# A nanobody against a winged helix regulator

A tyrosine sat on a target loop just past the end of a helix, offering its ring to the hydrophobic side chains of a nanobody. The target was a winged helix family transcriptional regulator from Clostridia, possibly a single domain of it. Every structure and binding effect described here was predicted by computation, and none was measured.

Target sequence: MRLYVYKLVTTFLYNGVKEVNIVAENKVELGGVLVDFSARRVFVGGEEIRLMPQEFNLLMVLIKYHDCALSREKLLQLAWGYTYAGDTRTVDVHIQKLRQKLGLEKTIQTVFKLGYRLNADI

Starting nanobody: EVQLVESGGGLVQPGGSLRLSCAASGVTEEIVITGWFRQAPGKGREFVATHQTIFGFERTNYADSVKGRFTISRDNAGNSVYLQMNSLRAEDTAVYYCLFELLGRDSEELFKDYWGQGTQVTVSS

Structure prediction before any mutation:
Amino acid sequence: MRLYVYKLVTTFLYNGVKEVNIVAENKVELGGVLVDFSARRVFVGGEEIRLMPQEFNLLMVLIKYHDCALSREKLLQLAWGYTYAGDTRTVDVHIQKLRQKLGLEKTIQTVFKLGYRLNADI
Amino acid sequence: EVQLVESGGGLVQPGGSLRLSCAASGVTEEIVITGWFRQAPGKGREFVATHQTIFGFERTNYADSVKGRFTISRDNAGNSVYLQMNSLRAEDTAVYYCLFELLGRDSEELFKDYWGQGTQVTVSS
Repeated sequence: MRLYVYKLVTTFLYNGVKEVNIVAENKVELGGVLVDFSARRVFVGGEEIRLMPQEFNLLMVLIKYHDCALSREKLLQLAWGYTYAGDTRTVDVHIQKLRQKLGLEKTIQTVFKLGYRLNADI
Repeated sequence: EVQLVESGGGLVQPGGSLRLSCAASGVTEEIVITGWFRQAPGKGREFVATHQTIFGFERTNYADSVKGRFTISRDNAGNSVYLQMNSLRAEDTAVYYCLFELLGRDSEELFKDYWGQGTQVTVSS
């Protein structure tokens, strides 16, 4: 996984010359996928891929806690933002969509009996 | 050592308002989630509200029973979380507990939960 700190470079690429302070990372690149957190946009090979809001939220959680196995219950809490007593299969559906839409079938790993992990080492 | 100090509970009439506060000290790790839970006599602890920030974006979530009446907020300059409770009802009577879930430094435990001692909220005529 490659993290881009774009403050200075992004300002030059989009808005011309501007002095900016270093802030938190706004973009990450992994497995040929570029994720722009501030714009909530995702690109594969330079082409934008549309994600549903909850697909994007789940992706953000997986990226933030990369290489850690997260339970379906924890993923619901972190990505949906509440203690949900309902169906954890919602997580499975969204994981499948992320894998298919972004080509991350090997990057997002099912961890048997535990949940899911985003492997940053591809 | 992480310590949580809750305040703001008390006795109030139906329709009244209270503001709960929870101040954390000794926090050296990233705060993942803050929130409020409550426990009425003879019942289990139930979710009330949570607040989280991920890559700088804030998200809040509420139990259906409190939506529109309660507001969770956090003081980003300090390690405090608040619960503004409006239009209080008898069913809101409970001990309210704040939750801070921190990112663990220990590689074996990624998330650690810290709970306050609780503050009593009583809604009665």

Numbering runs sequentially along each chain, not by an antibody scheme, and that target tyrosine was Tyr65. Each round edited the template, meaning the best design so far.

## The CDR2 loop

Round 1 combined Phe57Tyr and Asp113Asn. Binder Phe57 lay against target Phe37 and Ser38, while Asp113, in CDR3, had no lasting contact. The pair was predicted to improve binding, and both edits entered the template. Tyr57 kept the packing and added a hydrogen bond to the backbone of target Ser38, while Asn113 remained unengaged. That bond may have helped, but neither edit was tested alone.

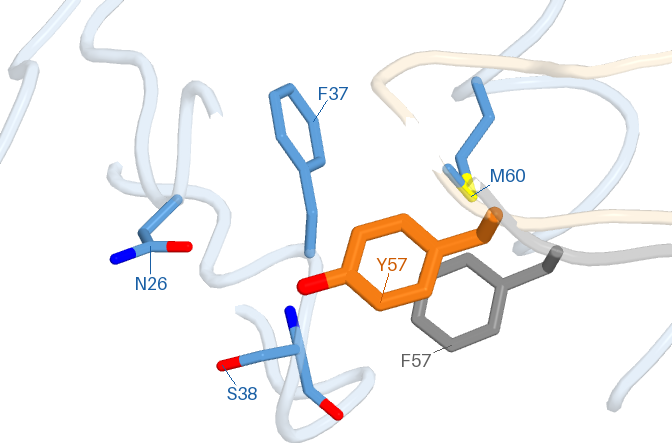
Phe57Tyr beside target Asn26, Phe37, Ser38 and Met60, with the old side chain gray, the new one orange and target residues blue. The close-ups each come from a single predicted structure, whose polar contacts are dashed; the text goes by what most predictions agree on, which may be fewer bonds.

## Around target Lys64 and the adjoining loop

Round 2 tried Arg105Phe in CDR3, where the arginine grazed target Lys64, Tyr65, His66 and Cys68. As a result, computed affinity decreased, and the template stood. Phe105 found no steady partner, although binder Phe111 gained contact with target Tyr65. A rigid ring may have suited this partly polar edge less than a flexible, charged chain.

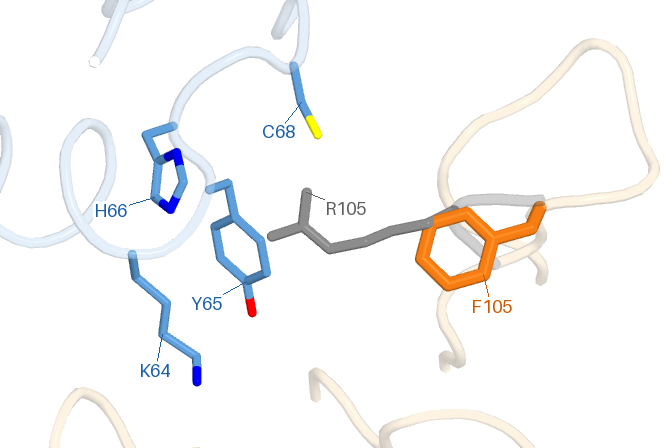
Arg105Phe near target Lys64, Tyr65, His66 and Cys68.

Round 3 replaced the same lightly engaged arginine through Arg105Trp. This variant was expected to bind less avidly than the template and was dropped. Trp105 reached target Cys68, while target Tyr65 gained binder Phe111 as a partner and lost Val32. The added packing apparently did not make up for removing arginine.

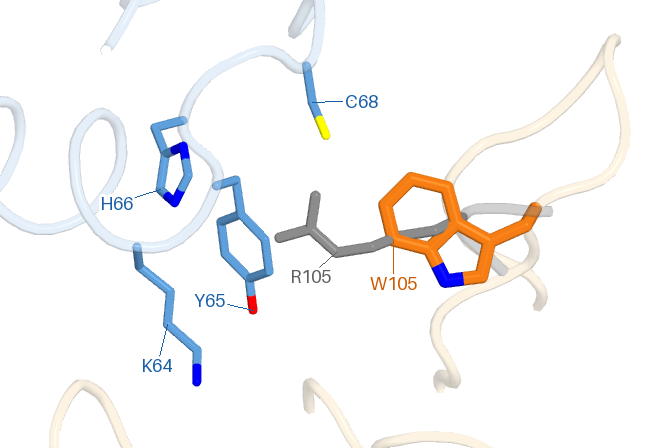
Arg105Trp with target Lys64, Tyr65, His66 and Cys68.

Round 4 made Glu30Asp in CDR1, shortening a side chain that formed a salt bridge with target Lys64. The edit made no real difference to predicted binding, and the template kept Glu30. Asp30, shorter by one methylene, held no steady contact, which suggested that the bridge contributed little.

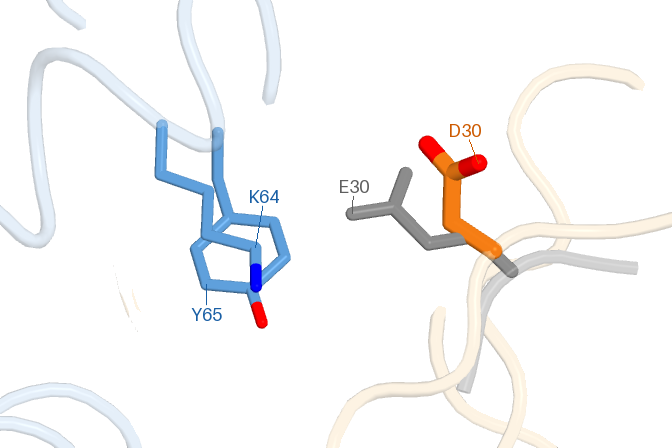
Glu30Asp beside target Lys64 and Tyr65.

Round 5 tested Arg105Met, again at the arginine skimming target Lys64 and its neighbors. Modelled affinity fell, and the edit was discarded. Met105 made no persistent contact, the binder shifted, and its Phe111 met target Tyr65. Methionine is long and flexible too, so the missing property was perhaps arginine's charge or hydrogen bonding.

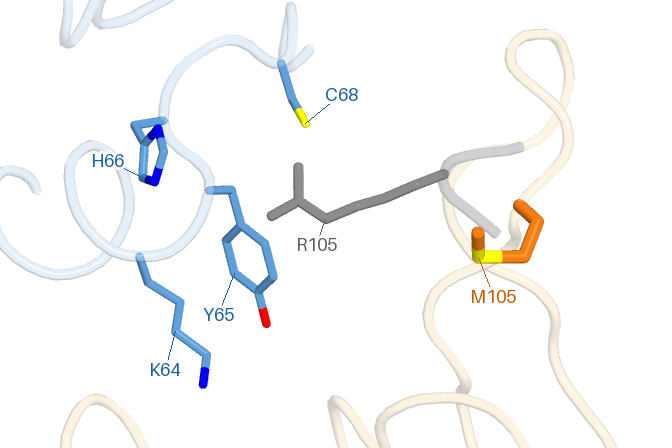
Arg105Met near target Lys64, Tyr65, His66 and Cys68.

## CDR1 against the target's Leu78 helix

Round 6 introduced Ile33Thr, where the isoleucine rested on target Gln77 and Leu78. The variant was predicted to bind less tightly than the template, which was retained. Thr33 touched target Tyr82 instead. Binder Gln52 lost its hydrogen bond to the target's Leu78 backbone, binder Phe47 left target Tyr82, and binder Tyr57 changed partners. A smaller, more polar residue probably supported the fit against the helix less well.

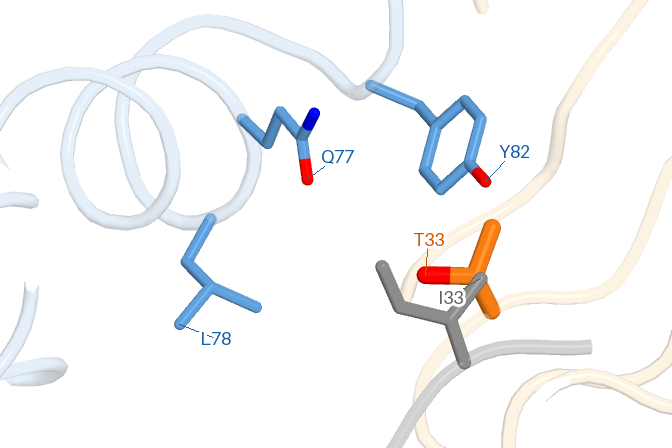
Ile33Thr among target Gln77, Leu78 and Tyr82.

Round 7 trimmed the same helix-facing isoleucine with Ile33Ala. This made predicted binding far worse, and Ile33 stayed. Ala33 also touched only target Tyr82, while binder Tyr57 lost its contact with target Phe37 and its hydrogen bond to Ser38. With threonine harmful and alanine more so, the position seemed to need hydrophobic bulk.

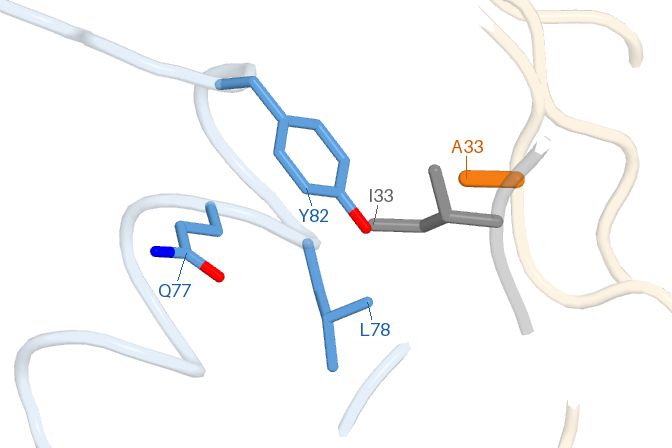
Ile33Ala among target Gln77, Leu78 and Tyr82.

## The patch around target Met60

Round 8 paired Phe55Trp with Arg105Leu. Binder Phe55, in CDR2, nestled against target Phe37, Ile63 and Lys64, while Arg105 brushed the target's Tyr65 loop. Together the edits lowered computed affinity, and neither was kept. Trp55 added target Val28 and Met60 as partners and hydrogen bonded to the Met60 backbone. Leu105 had no stable contact, however, and binder Tyr57 came away from target Phe37 and Ser38. The larger ring may have displaced its neighbor, but losing Arg105 could also explain the result.

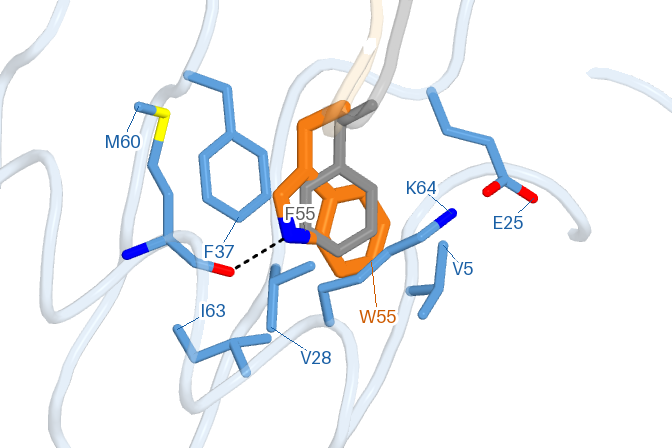
Phe55Trp with nearby target residues, including Val28, Phe37, Met60, Ile63 and Lys64.

## The CDR3 loop

Round 9 made Glu101Tyr at a glutamate that formed a salt bridge with target Lys74. The variant was expected to bind less avidly than the template and was set aside. Tyr101 hydrogen bonded to target Lys74 and Gln77 and leaned on Tyr82. Yet the binder moved, and despite some gains elsewhere, its Val32, Ile33 and Phe47 lost contact with target Tyr65, Leu78 and Tyr82, respectively. Accommodating the ring plausibly cost more than its contacts returned.

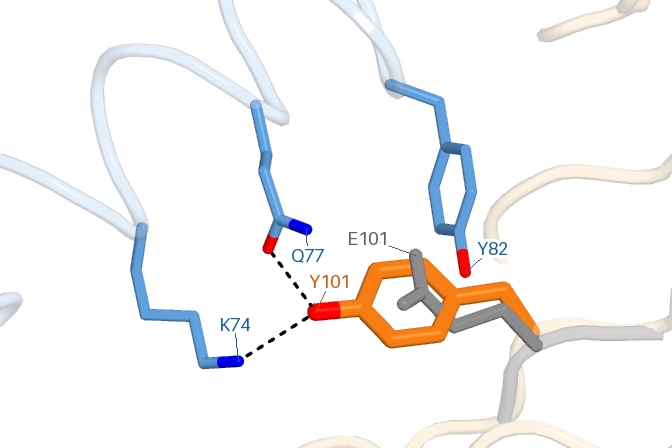
Glu101Tyr near target Lys74, Gln77 and Tyr82, with the old binder laid onto the new pose.

Round 10 combined Leu103Ile and Leu110Ile, at leucines touching target Tyr65 and Cys68, respectively. The pair worsened modelled binding, so the template was unchanged. Both isoleucines kept those partners, but the binder settled differently and its Tyr57 lost target Phe37 and Ser38. Branching nearer the backbone may have altered the loop's fit, though neither edit could be singled out.

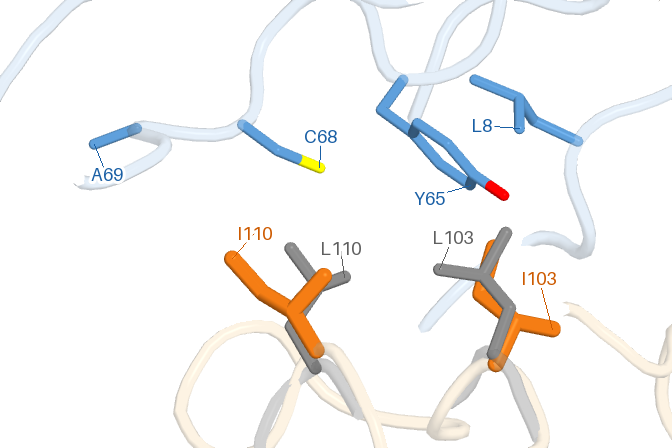
Leu103Ile and Leu110Ile near target Leu8, Tyr65, Cys68 and Ala69, with the old binder overlaid on the new pose.

Round 11 tried Leu103Phe, changing just the leucine that lay on target Tyr65. Predicted affinity increased as a result, and this design became the template. Phe103 spanned target Tyr65 and Cys68. Binder Ile54, Arg105 and Phe111 gained contacts with target Val61, His66 and Tyr65, respectively, while binder Ile33, Phe47 and Tyr57 gave up some packing. A broad, flat ring probably covered this loop better than either aliphatic side chain.

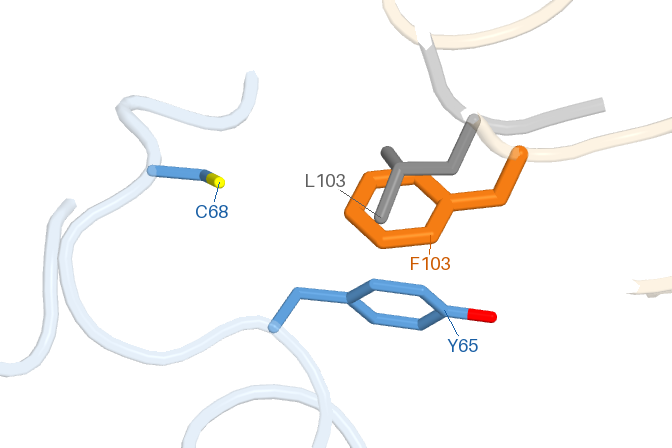
Leu103Phe beside target Tyr65 and Cys68.

Round 12 made Ser107Ala at a serine with no regular target partner. The variant was predicted to bind more weakly than the template and was not carried forward. Ala107 was equally unengaged, but binder Arg105 lost a hydrogen bond to the backbone of target Lys64, and binder Ile54 and Phe55 lost target Val61 and Met60. Direct contacts offered no explanation; the serine may have helped shape CDR3.

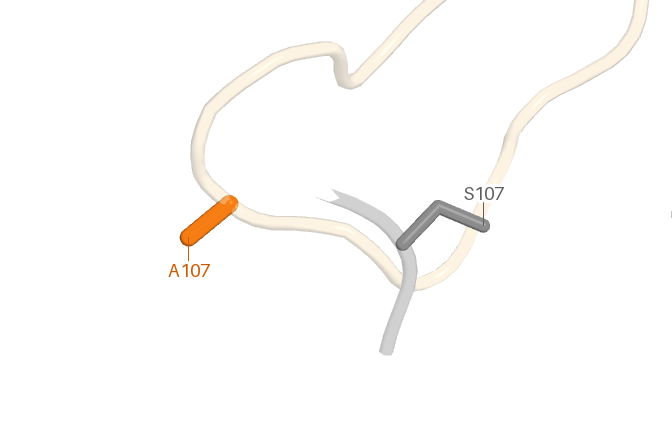
Ser107Ala with the old binder laid onto the new pose and no target residue close enough to draw.

## Along the target from Lys74 to Tyr82

Round 13 tested Arg59Asn in CDR2. The arginine hydrogen bonded to the backbone of target Leu78 and Ala79 and lay against Ala79. The edit left predicted binding about the same, and the template retained Arg59. Asn59 only brushed target Trp80 and Gly81. The arginine's bonds may have been worth little, since water can also satisfy such backbone groups.

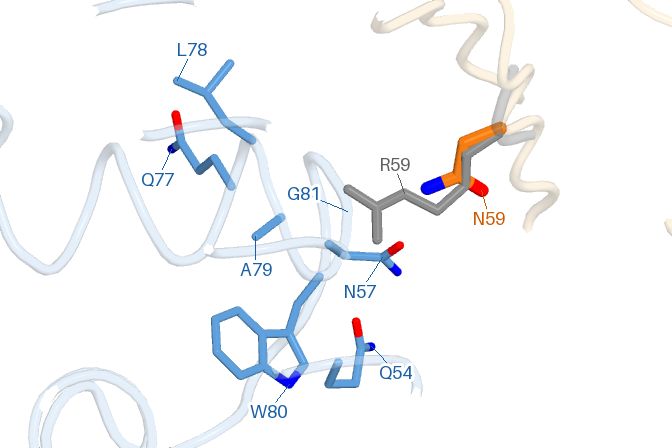
Arg59Asn with nearby target residues, including Leu78, Ala79, Trp80 and Gly81.

Round 14 introduced Glu101Leu at the glutamate paired with target Lys74. Computed affinity rose, and the edit joined the template. Leu101 made only glancing contact with target Lys74, Gln77, Leu78 and Tyr82. The binder's own framework Phe37 reached target Thr83, while binder Arg105 stopped packing against target His66. These contacts did not clearly explain the gain. Leucine perhaps avoided the cost of partly burying a charge without demanding as much room as tyrosine.

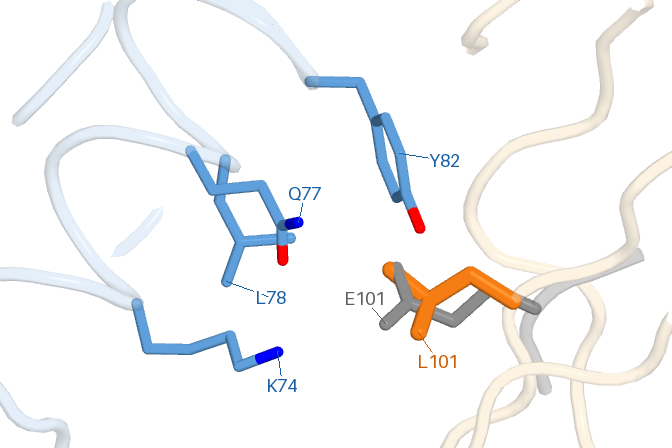
Glu101Leu among target Lys74, Gln77, Leu78 and Tyr82.

## CDR2 beside target Arg40

Round 15 made Tyr57His, where the tyrosine now rested on target Arg40 and Met60. The variant was expected to bind about as well as the template, which kept Tyr57. His57 retained target Arg40 and hydrogen bonded to the backbone of target Phe37, while binder Arg59 moved a backbone bond from target Leu78 to Trp80. Either polar ring appeared to serve here.

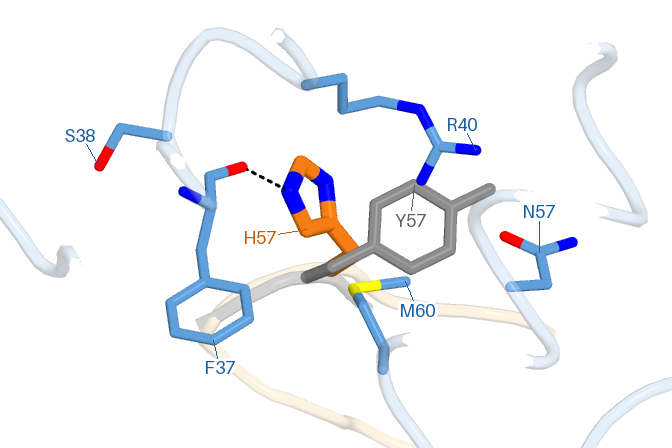
Tyr57His near target Phe37, Ser38, Arg40, Asn57 and Met60.

## The whole interface

The best design came from round 14 and carried Phe57Tyr, Glu101Leu, Leu103Phe and Asp113Asn. It was predicted to bind far better than the starting nanobody, with a confidently modelled interface.

Final nanobody: EVQLVESGGGLVQPGGSLRLSCAASGVTEEIVITGWFRQAPGKGREFVATHQTIFGYERTNYADSVKGRFTISRDNAGNSVYLQMNSLRAEDTAVYYCLFLLFGRDSEELFKNYWGQGTQVTVSS

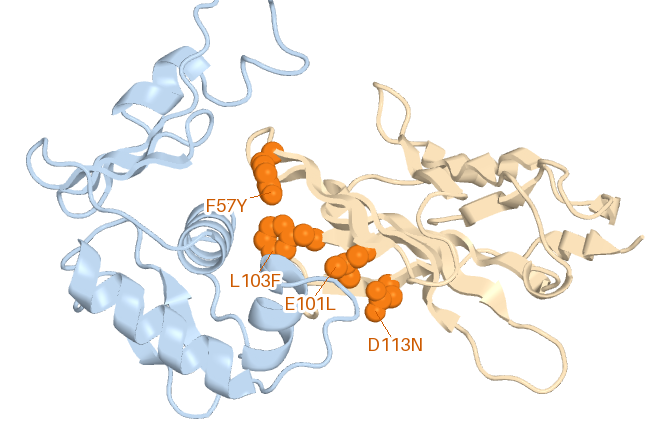
The final complex, with the target pale blue, the binder pale orange and side chains that differ from the start as orange spheres.

The predictions favored hydrophobic cover for the target's Tyr65 loop, supplied by binder Phe103 alongside Val32, Leu110 and Phe111. Binder Ile54 and Phe55 covered the target's Met60 helix, with a polar ring, tyrosine or histidine, at position 57. Target Tyr82 ended up surrounded by binder Ile33, Phe37, Thr50, Leu99 and a hydrogen-bonding Asn113, although most of these were never tested individually.

Within the binder, the predictions also favored isoleucine's bulk at 33, leucine at 101, arginine at 105 and serine at 107, while the polar contacts of Glu30 and Arg59 appeared dispensable. They disfavored shrinking residue 33, hydrophobic replacements at 105, tyrosine at 101 and paired isoleucines at 103 and 110. Extra contacts at an edited residue did not guarantee a predicted gain, so each edit had to be judged across the whole interface.